# Changes to an antibody Fv modelled against a gammaproteobacterial cysteine methyltransferase

Target, cysteine methyltransferase from Gammaproteobacteria: MALSLDLKRSIWQVVASIPVGRVATYGQIASMAGQPGRARWVGRLLSELPQATTLPWHRVVNASGQITNPHALIQIQRLALEGIKVNNARLSLKQHQWQP

Starting Fv, numbered sequentially along each chain: VH: EVQLQESGPSLVKPSQTLSLTCSVTGDSITRNMWSWIRKFPGNKLEYMGYILLGGNTYYHPSLKSRISITRDTSKNQYYLQLNSVTTEDTATYYCASNNLEVWGAGTTVTVSS VL: DIVLTQSPATLSVTPGDSVSLSCRASQSIFIDLHWYQQKSHESPRLLIKYIFILHSGIPSRFSGSGSGTDFTLSINSVETEDFGMYFCQQTATEPRTFGGGTKLEIK

This is the structural model for those sequences.
Amino acid sequence: MALSLDLKRSIWQVVASIPVGRVATYGQIASMAGQPGRARWVGRLLSELPQATTLPWHRVVNASGQITNPHALIQIQRLALEGIKVNNARLSLKQHQWQP
Amino acid sequence: EVQLQESGPSLVKPSQTLSLTCSVTGDSITRNMWSWIRKFPGNKLEYMGYILLGGNTYYHPSLKSRISITRDTSKNQYYLQLNSVTTEDTATYYCASNNLEVWGAGTTVTVSS
Amino acid sequence: DIVLTQSPATLSVTPGDSVSLSCRASQSIFIDLHWYQQKSHESPRLLIKYIFILHSGIPSRFSGSGSGTDFTLSINSVETEDFGMYFCQQTATEPRTFGGGTKLEIK
Repeated sequence: MALSLDLKRSIWQVVASIPVGRVATYGQIASMAGQPGRARWVGRLLSELPQATTLPWHRVVNASGQITNPHALIQIQRLALEGIKVNNARLSLKQHQWQP
Repeated sequence: EVQLQESGPSLVKPSQTLSLTCSVTGDSITRNMWSWIRKFPGNKLEYMGYILLGGNTYYHPSLKSRISITRDTSKNQYYLQLNSVTTEDTATYYCASNNLEVWGAGTTVTVSS
Repeated sequence: DIVLTQSPATLSVTPGDSVSLSCRASQSIFIDLHWYQQKSHESPRLLIKYIFILHSGIPSRFSGSGSGTDFTLSINSVETEDFGMYFCQQTATEPRTFGGGTKLEIK
């Protein structure tokens, strides 16, 4: 995938829009950024983010609500601070998915 | 819509404790993270600290020994307490949402004998 | 602490001019750079978050650019309501810090 600055910005803008206490799937982010079918590229871009960023990468999960990123413990902790329960690295999309 | 309003004294004597209240309307205080910021004479802004959804806090290192941020969910308010103030704590104090999208009106506090 | 250096300290312009305000970080802060406006006797308001994301309700004449350590707020065709203080802020590293501000004033 070509990681143009415009693509990165589109993805970051969608991620920045996820409200506190809500989550989005990688596919949802890709689609909203004008890149339907590009969930893998979203996952790669988000995995490269600095851990300390306030861009809410922790609010992004896979299509089953599962946490698959390499910093899963940090992600689970941040989600817990937002009132989102994670059991066995999975959360309820029915309860928590962002519906803009 | 979310609105924030600071309240508290406008004059505090040195060595005393500055206590401010932020009243939040339009949202539950437990659904966000909430901040205190101050603006010194000369337009210098300082991010003093914030309180997380679960009640844990983060404080600016220079204030850590004197600052406390707390909340009362039944009143939908959160608070700033700054102990042992000096004239250098004279500033306009703002409460704000953690992402600073919403700010209170600000309250000017003068520390003077 | 991350120091944000804003320049110029004061910028005098005529309404209709286009301007750019600079913010430089002492180390890389990724995209965690935000811009605020504060007019006389008002609270600060968020203009732009994450370098380039225009906050809801902010006129499109405002835009942001930059990366890493060098950031710019641009105002295309300044209006009389735009005069006041402009601050950048970083959230990449605690403590979160603000720049010293740029005053935009009428020439």

All structures and shifts in binding described here were computed, not measured.

## Round 1

VL F30L and VL I53V were introduced together. F30 had packed against target W12, L49, P50 and T53, and I53 against target Q13. The pair was predicted to render the Fv far less potent at binding than the starting design. L30 only grazed target W12 and E48, while V53 still met Q13. The pose shifted, and VH L53 and VL T91 lost their packing. The smaller side chains may have supported the interface less well.

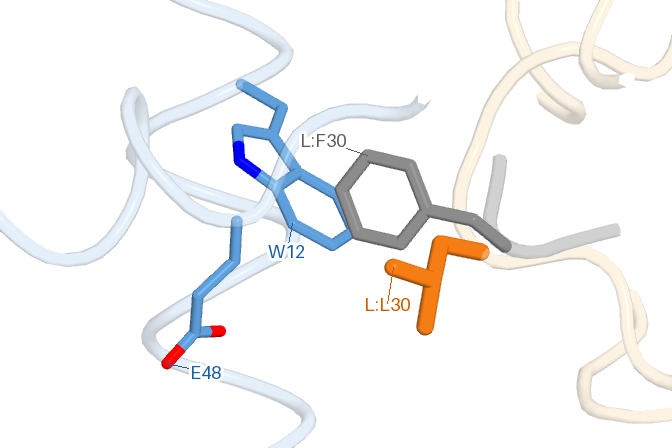
VL F30L near target W12 and E48, with the old binder overlaid on the new pose (old side chain gray, new orange, target blue). Throughout, dashed lines are the polar contacts of just the one model drawn; a bond that most other predictions lack is treated as absent in the text.

## Round 2

VH M33I was combined with VH G54N. M33 had no steady target contact, and G54 scarcely reached target L81. The computed effect was affinity-enhancing, and the variant became the working design. I33 packed on target V20, N54 packed on L81, and the backbones of VH L53 and N54 both hydrogen-bonded to that of L81. Either change could have helped by engaging these nonpolar residues.

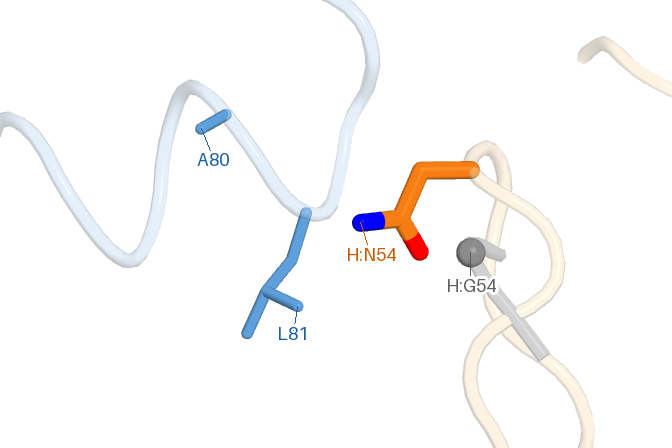
VH G54N beside target A80 and L81.

## Round 3

VH N54F and VL F52N replaced, respectively, the contact with target L81 and a ring lying against target R9 and W12. The predicted verdict was strongly destabilizing for binding. The variant could not be placed reliably on the target, so neither new contacts nor individual blame could be assigned.

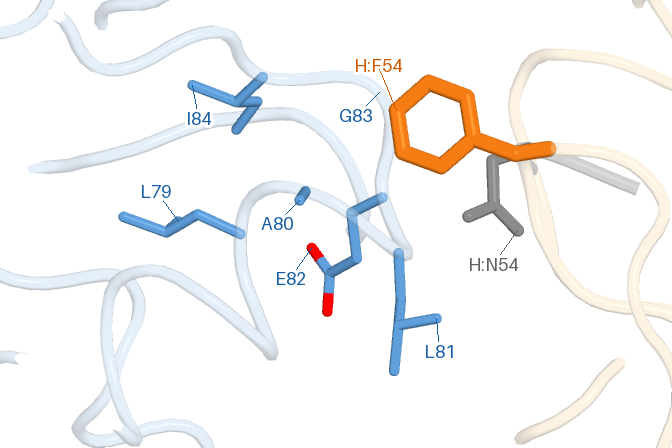
VH N54F near target A80, L81 and E82, overlaid on the earlier design's pose.

## Round 4

VH N32D altered a residue that only brushed target V20. Relative to the working design, it made the Fv a poorer predicted binder. D32 remained just as peripheral, so contacts did not explain the result, although a charge beside nonpolar V20 may have been unfavorable.

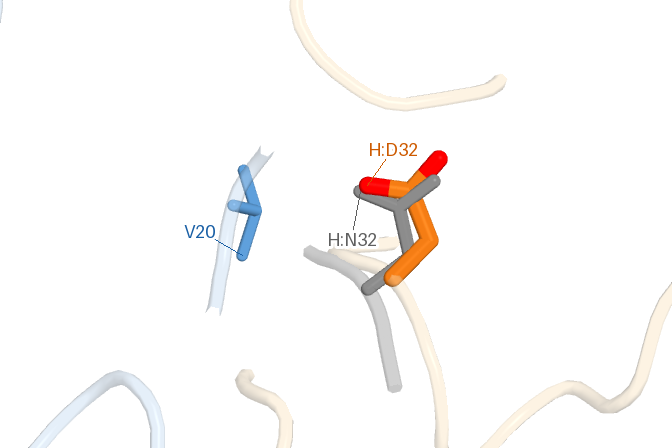
VH N32D beside target V20.

## Round 5

VH N32Y placed an aromatic ring at the same marginal contact with target V20. The modelled Fv bound less potently than the working design. Y32 found no steady partner. VH L53 gained packing on target L81 and the VL G66 backbone bonded to target R9, but VH I33 left V20, VH N56 left L81, and VH N54 lost its backbone bond. The ring apparently disturbed its neighbors.

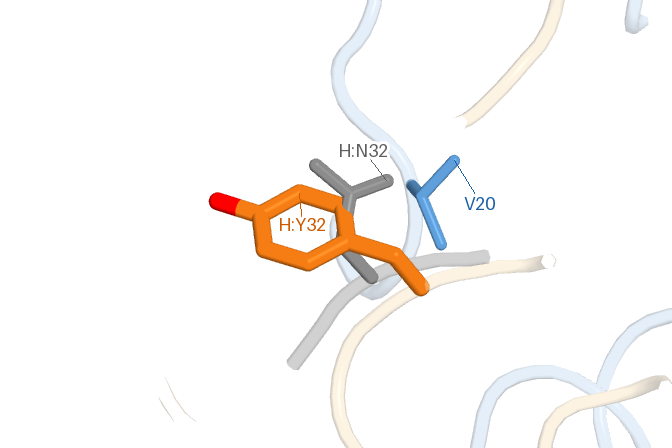
VH N32Y beside target V20.

## Round 6

VL F30W and VL Y50W enlarged two aromatic residues. F30 had covered target W12, L49, P50 and T53. Y50 had packed on target A16, T54 and L55, hydrogen-bonding to T54 and to the backbones of T54 and L55. The pair was predicted to be strongly affinity-reducing. W30 retained only P50. W50 added packing on target P56 but lost the backbone bonds, and VH N54 lost its bond to target L81. Extra ring area seemingly could not replace the original fit.

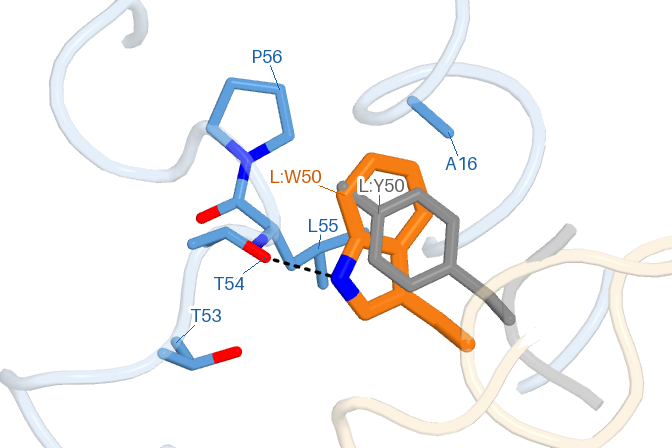
VL Y50W with target A16, T54, L55 and P56.

## Round 7

VL F52Q removed the ring packed against target R9 and W12. In the model, this greatly destabilized binding. Q52 hydrogen-bonded to target Q13 instead, probably a poor exchange for covering tryptophan and arginine side chains, both of which pair well with aromatic rings.

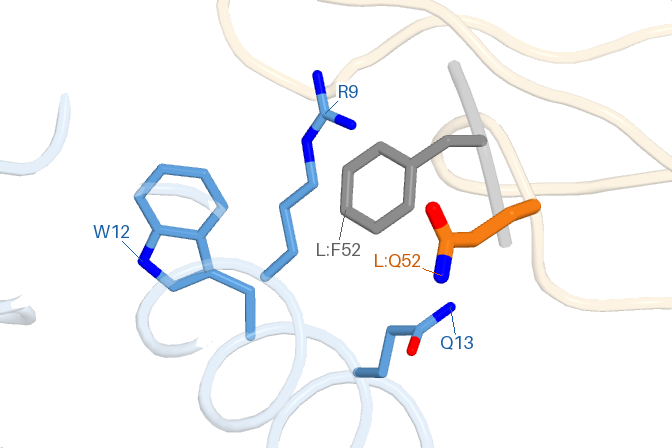
VL F52Q with target R9, W12 and Q13.

## Round 8

VL I53V, this time alone, shortened the side chain resting on target Q13. It gave a far poorer predicted binder than the working design. V53 still packed on Q13, but VL Y50 lost a hydrogen bond to target T54. The extra methyl group of isoleucine may have helped position Y50, and its removal could have contributed to round 1.

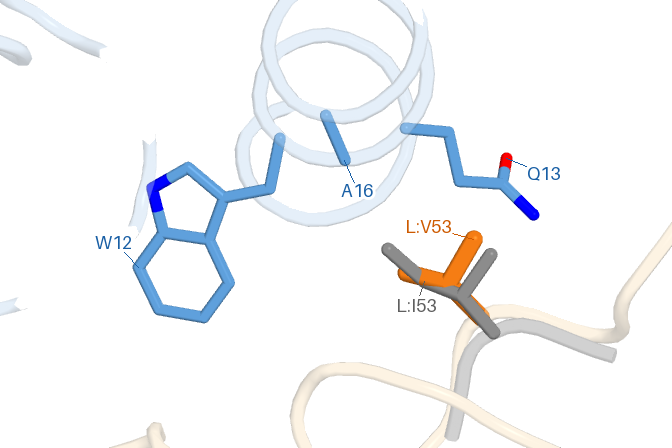
VL I53V with target W12, Q13 and A16.

## Round 9

VH L52W and VL F52I changed residues that had packed on target L81 and on target R9 and W12, respectively. Together they were expected to render the Fv less potent at binding. Both kept their partners, I52 added a backbone-mediated bond to R9, and nearby VL residues gained packing. However, VH L53 and N54 lost their backbone bonds to L81, and N54 its packing. Those losses may have outweighed the gains.

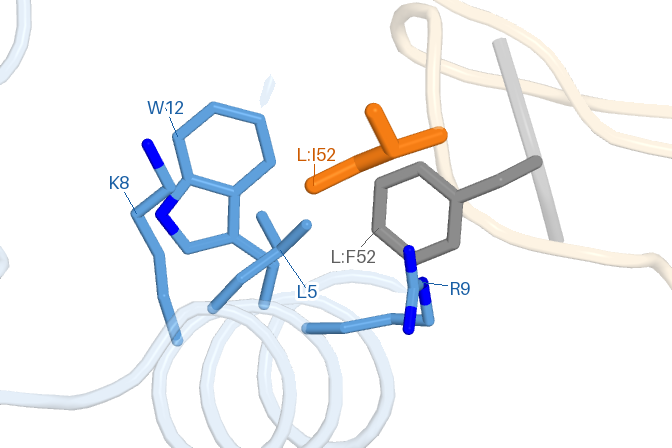
VL F52I with target L5, K8, R9 and W12.

## Round 10

VL Y50H replaced the tyrosine that had packed on target A16, T54 and L55 and hydrogen-bonded to the latter two. The prediction classed it as affinity-reducing. H50 kept only packing on L55, suggesting that the shorter ring could not reach where the tyrosine hydroxyl had.

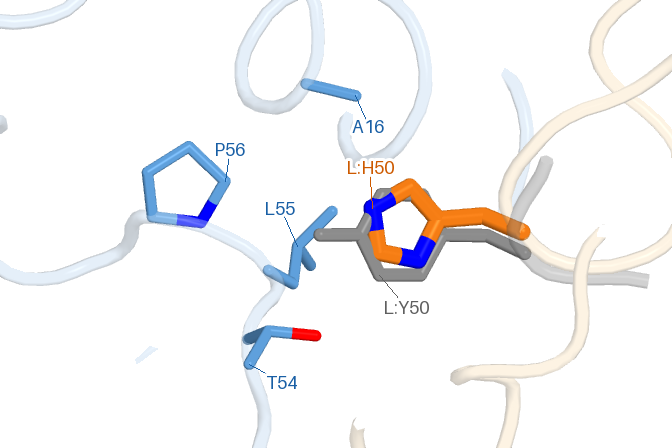
VL Y50H with target A16, T54, L55 and P56.

## Round 11

VH L53F enlarged a residue that had packed on target V20 and E82 and shared a backbone bond with target L81. The computed verdict was severely destabilizing for binding. F53 touched all three, but its backbone bond disappeared, as did that of VH N54 and the packing of VH I33 on V20. The ring was probably too bulky for this site.

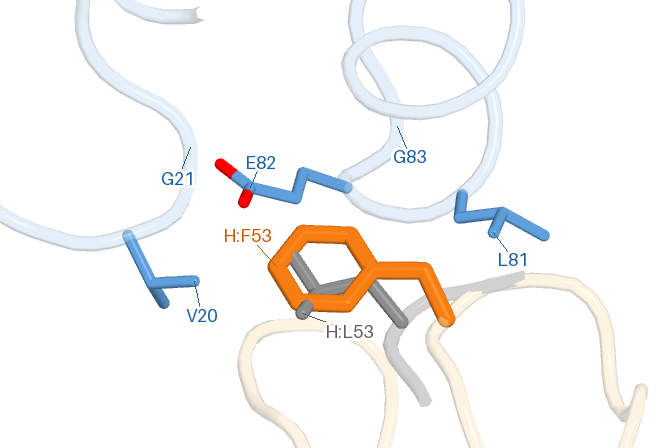
VH L53F with target V20, L81 and E82.

## Round 12

VH L53P replaced the same leucine, which lay against target V20 and E82 and bonded to the L81 backbone. This made the Fv a better predicted binder and was carried forward. P53 kept the packing, and VH N98 gained contact with V20, although the backbone bond at position 53 and a bond from VL D32 to target T54 were lost. Compact, rigid proline may have steadied CDR-H2 without crowding its neighbors.

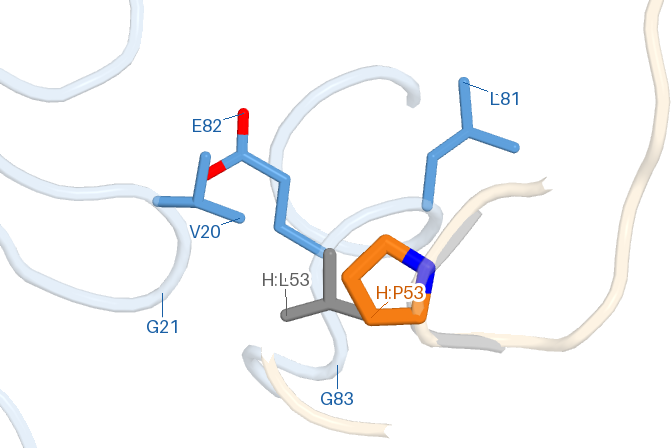
VH L53P with target V20, L81 and E82.

## Round 13

VH L52D was paired with VL D32I. L52 had packed on target L81, while D32 had packed on target T53 and hydrogen-bonded to it and the T54 backbone. Predicted binding was far less potent than that of the working design. No dependable binding arrangement emerged. Either a charge against leucine or the removal of a hydrogen-bond acceptor could have been responsible.

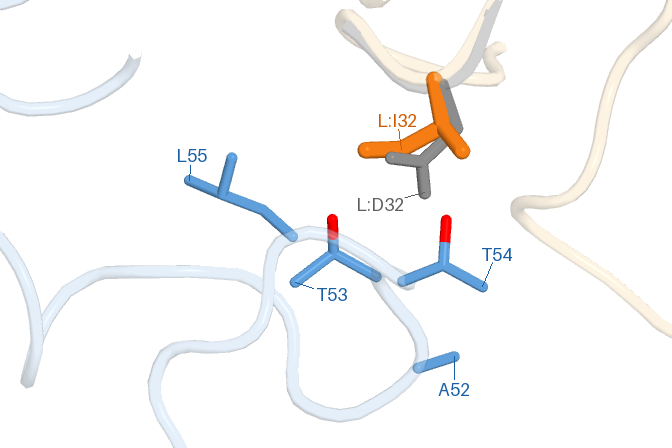
VL D32I near target T53 and T54, overlaid on the earlier design's pose.

## Round 14

VH I29V accompanied VH L52Y. I29 had made no lasting target contact, whereas L52 had packed on target L81. The pair was modelled as affinity-enhancing, and both changes entered the working design. V29 stayed clear of the target, Y52 packed on L81, and VL D32 regained its bond to target T54. The ring may have covered L81 better, but an indirect contribution from V29 could not be excluded.

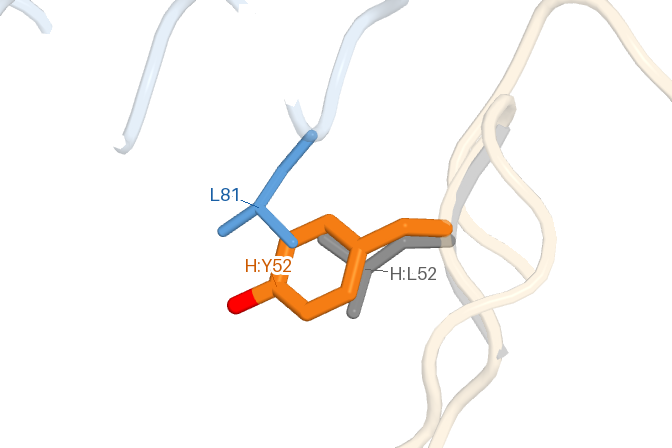
VH L52Y beside target L81.

## Round 15

VH Y52K exchanged the ring on target L81 for a flexible, charged side chain. It was predicted to destabilize binding greatly. K52 hardly reached L81, consistent with a need for nonpolar surface at this position.

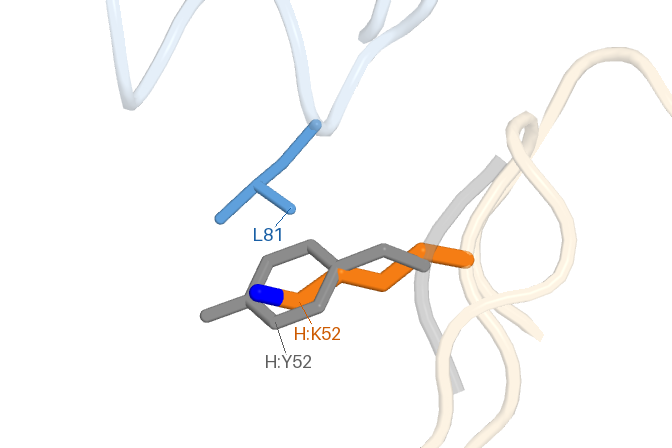
VH Y52K beside target L81.

## Round 16

VL I31V trimmed a residue packed against target W12 and L55. The result was a poorer computed binder than the working design. V31 only skimmed target T53, and VL F30 lost W12 and T53, although VL I53 picked up W12. Isoleucine appeared both to fill this space and to support F30.

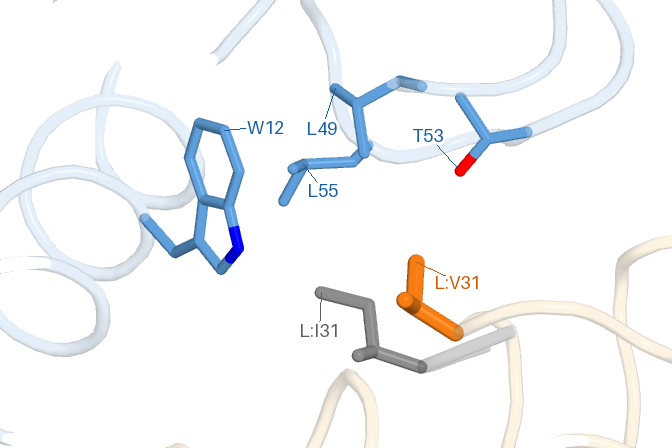
VL I31V with target W12, L49, T53 and L55.

## Round 17

VH Y52M and VL F52Y altered the rings lying on target L81 and on target R9 and W12, respectively. The pair was predicted to leave the Fv less potent at binding. Both new residues kept those partners, but VL F30 lost W12. The contacts did not reveal which change mattered.

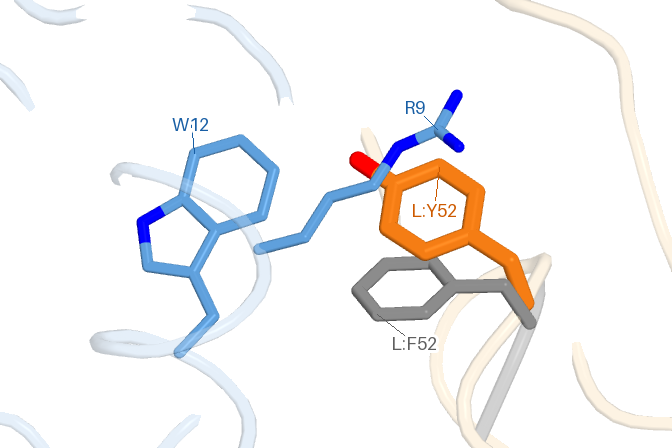
VL F52Y with target R9 and W12.

## Final design and the target's preferences

The best design carried VH I29V, M33I, L52Y, L53P and G54N, with VL unchanged. It was predicted to bind far better than the start, through a confidently modelled interface.

Final Fv: VH: EVQLQESGPSLVKPSQTLSLTCSVTGDSVTRNIWSWIRKFPGNKLEYMGYIYPNGNTYYHPSLKSRISITRDTSKNQYYLQLNSVTTEDTATYYCASNNLEVWGAGTTVTVSS VL: DIVLTQSPATLSVTPGDSVSLSCRASQSIFIDLHWYQQKSHESPRLLIKYIFILHSGIPSRFSGSGSGTDFTLSINSVETEDFGMYFCQQTATEPRTFGGGTKLEIK

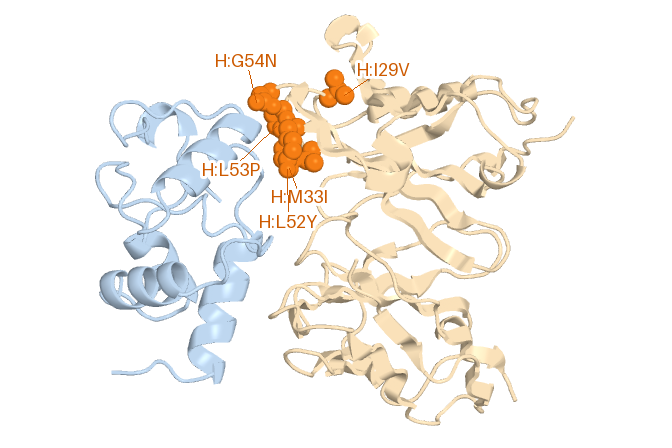
The final complex, with the target pale blue, the binder pale orange and side chains differing from the start as orange spheres.

On VL, the predictions favored phenylalanines at 30 and 52 and isoleucines at 31 and 53, covering the target surface around R9, W12, Q13 and L49 to L55. They also favored retaining the hydrogen bonds from VL D32, Y50 and T91 to the target's T53 to L55 loop, although T91 was never varied. Shortening either isoleucine, making VL 52 polar or replacing VL Y50 was disfavored.

On VH, the predictions favored compact nonpolar residues, I33 and P53, against target V20, with Y52 and N54 on target L81 and the N54 backbone bond intact. They argued against charge at VH 52, a bulky ring at VH 53, and aspartate or tyrosine at VH 32. Larger side chains were not favored when their added contacts came at the expense of existing packing and backbone bonds.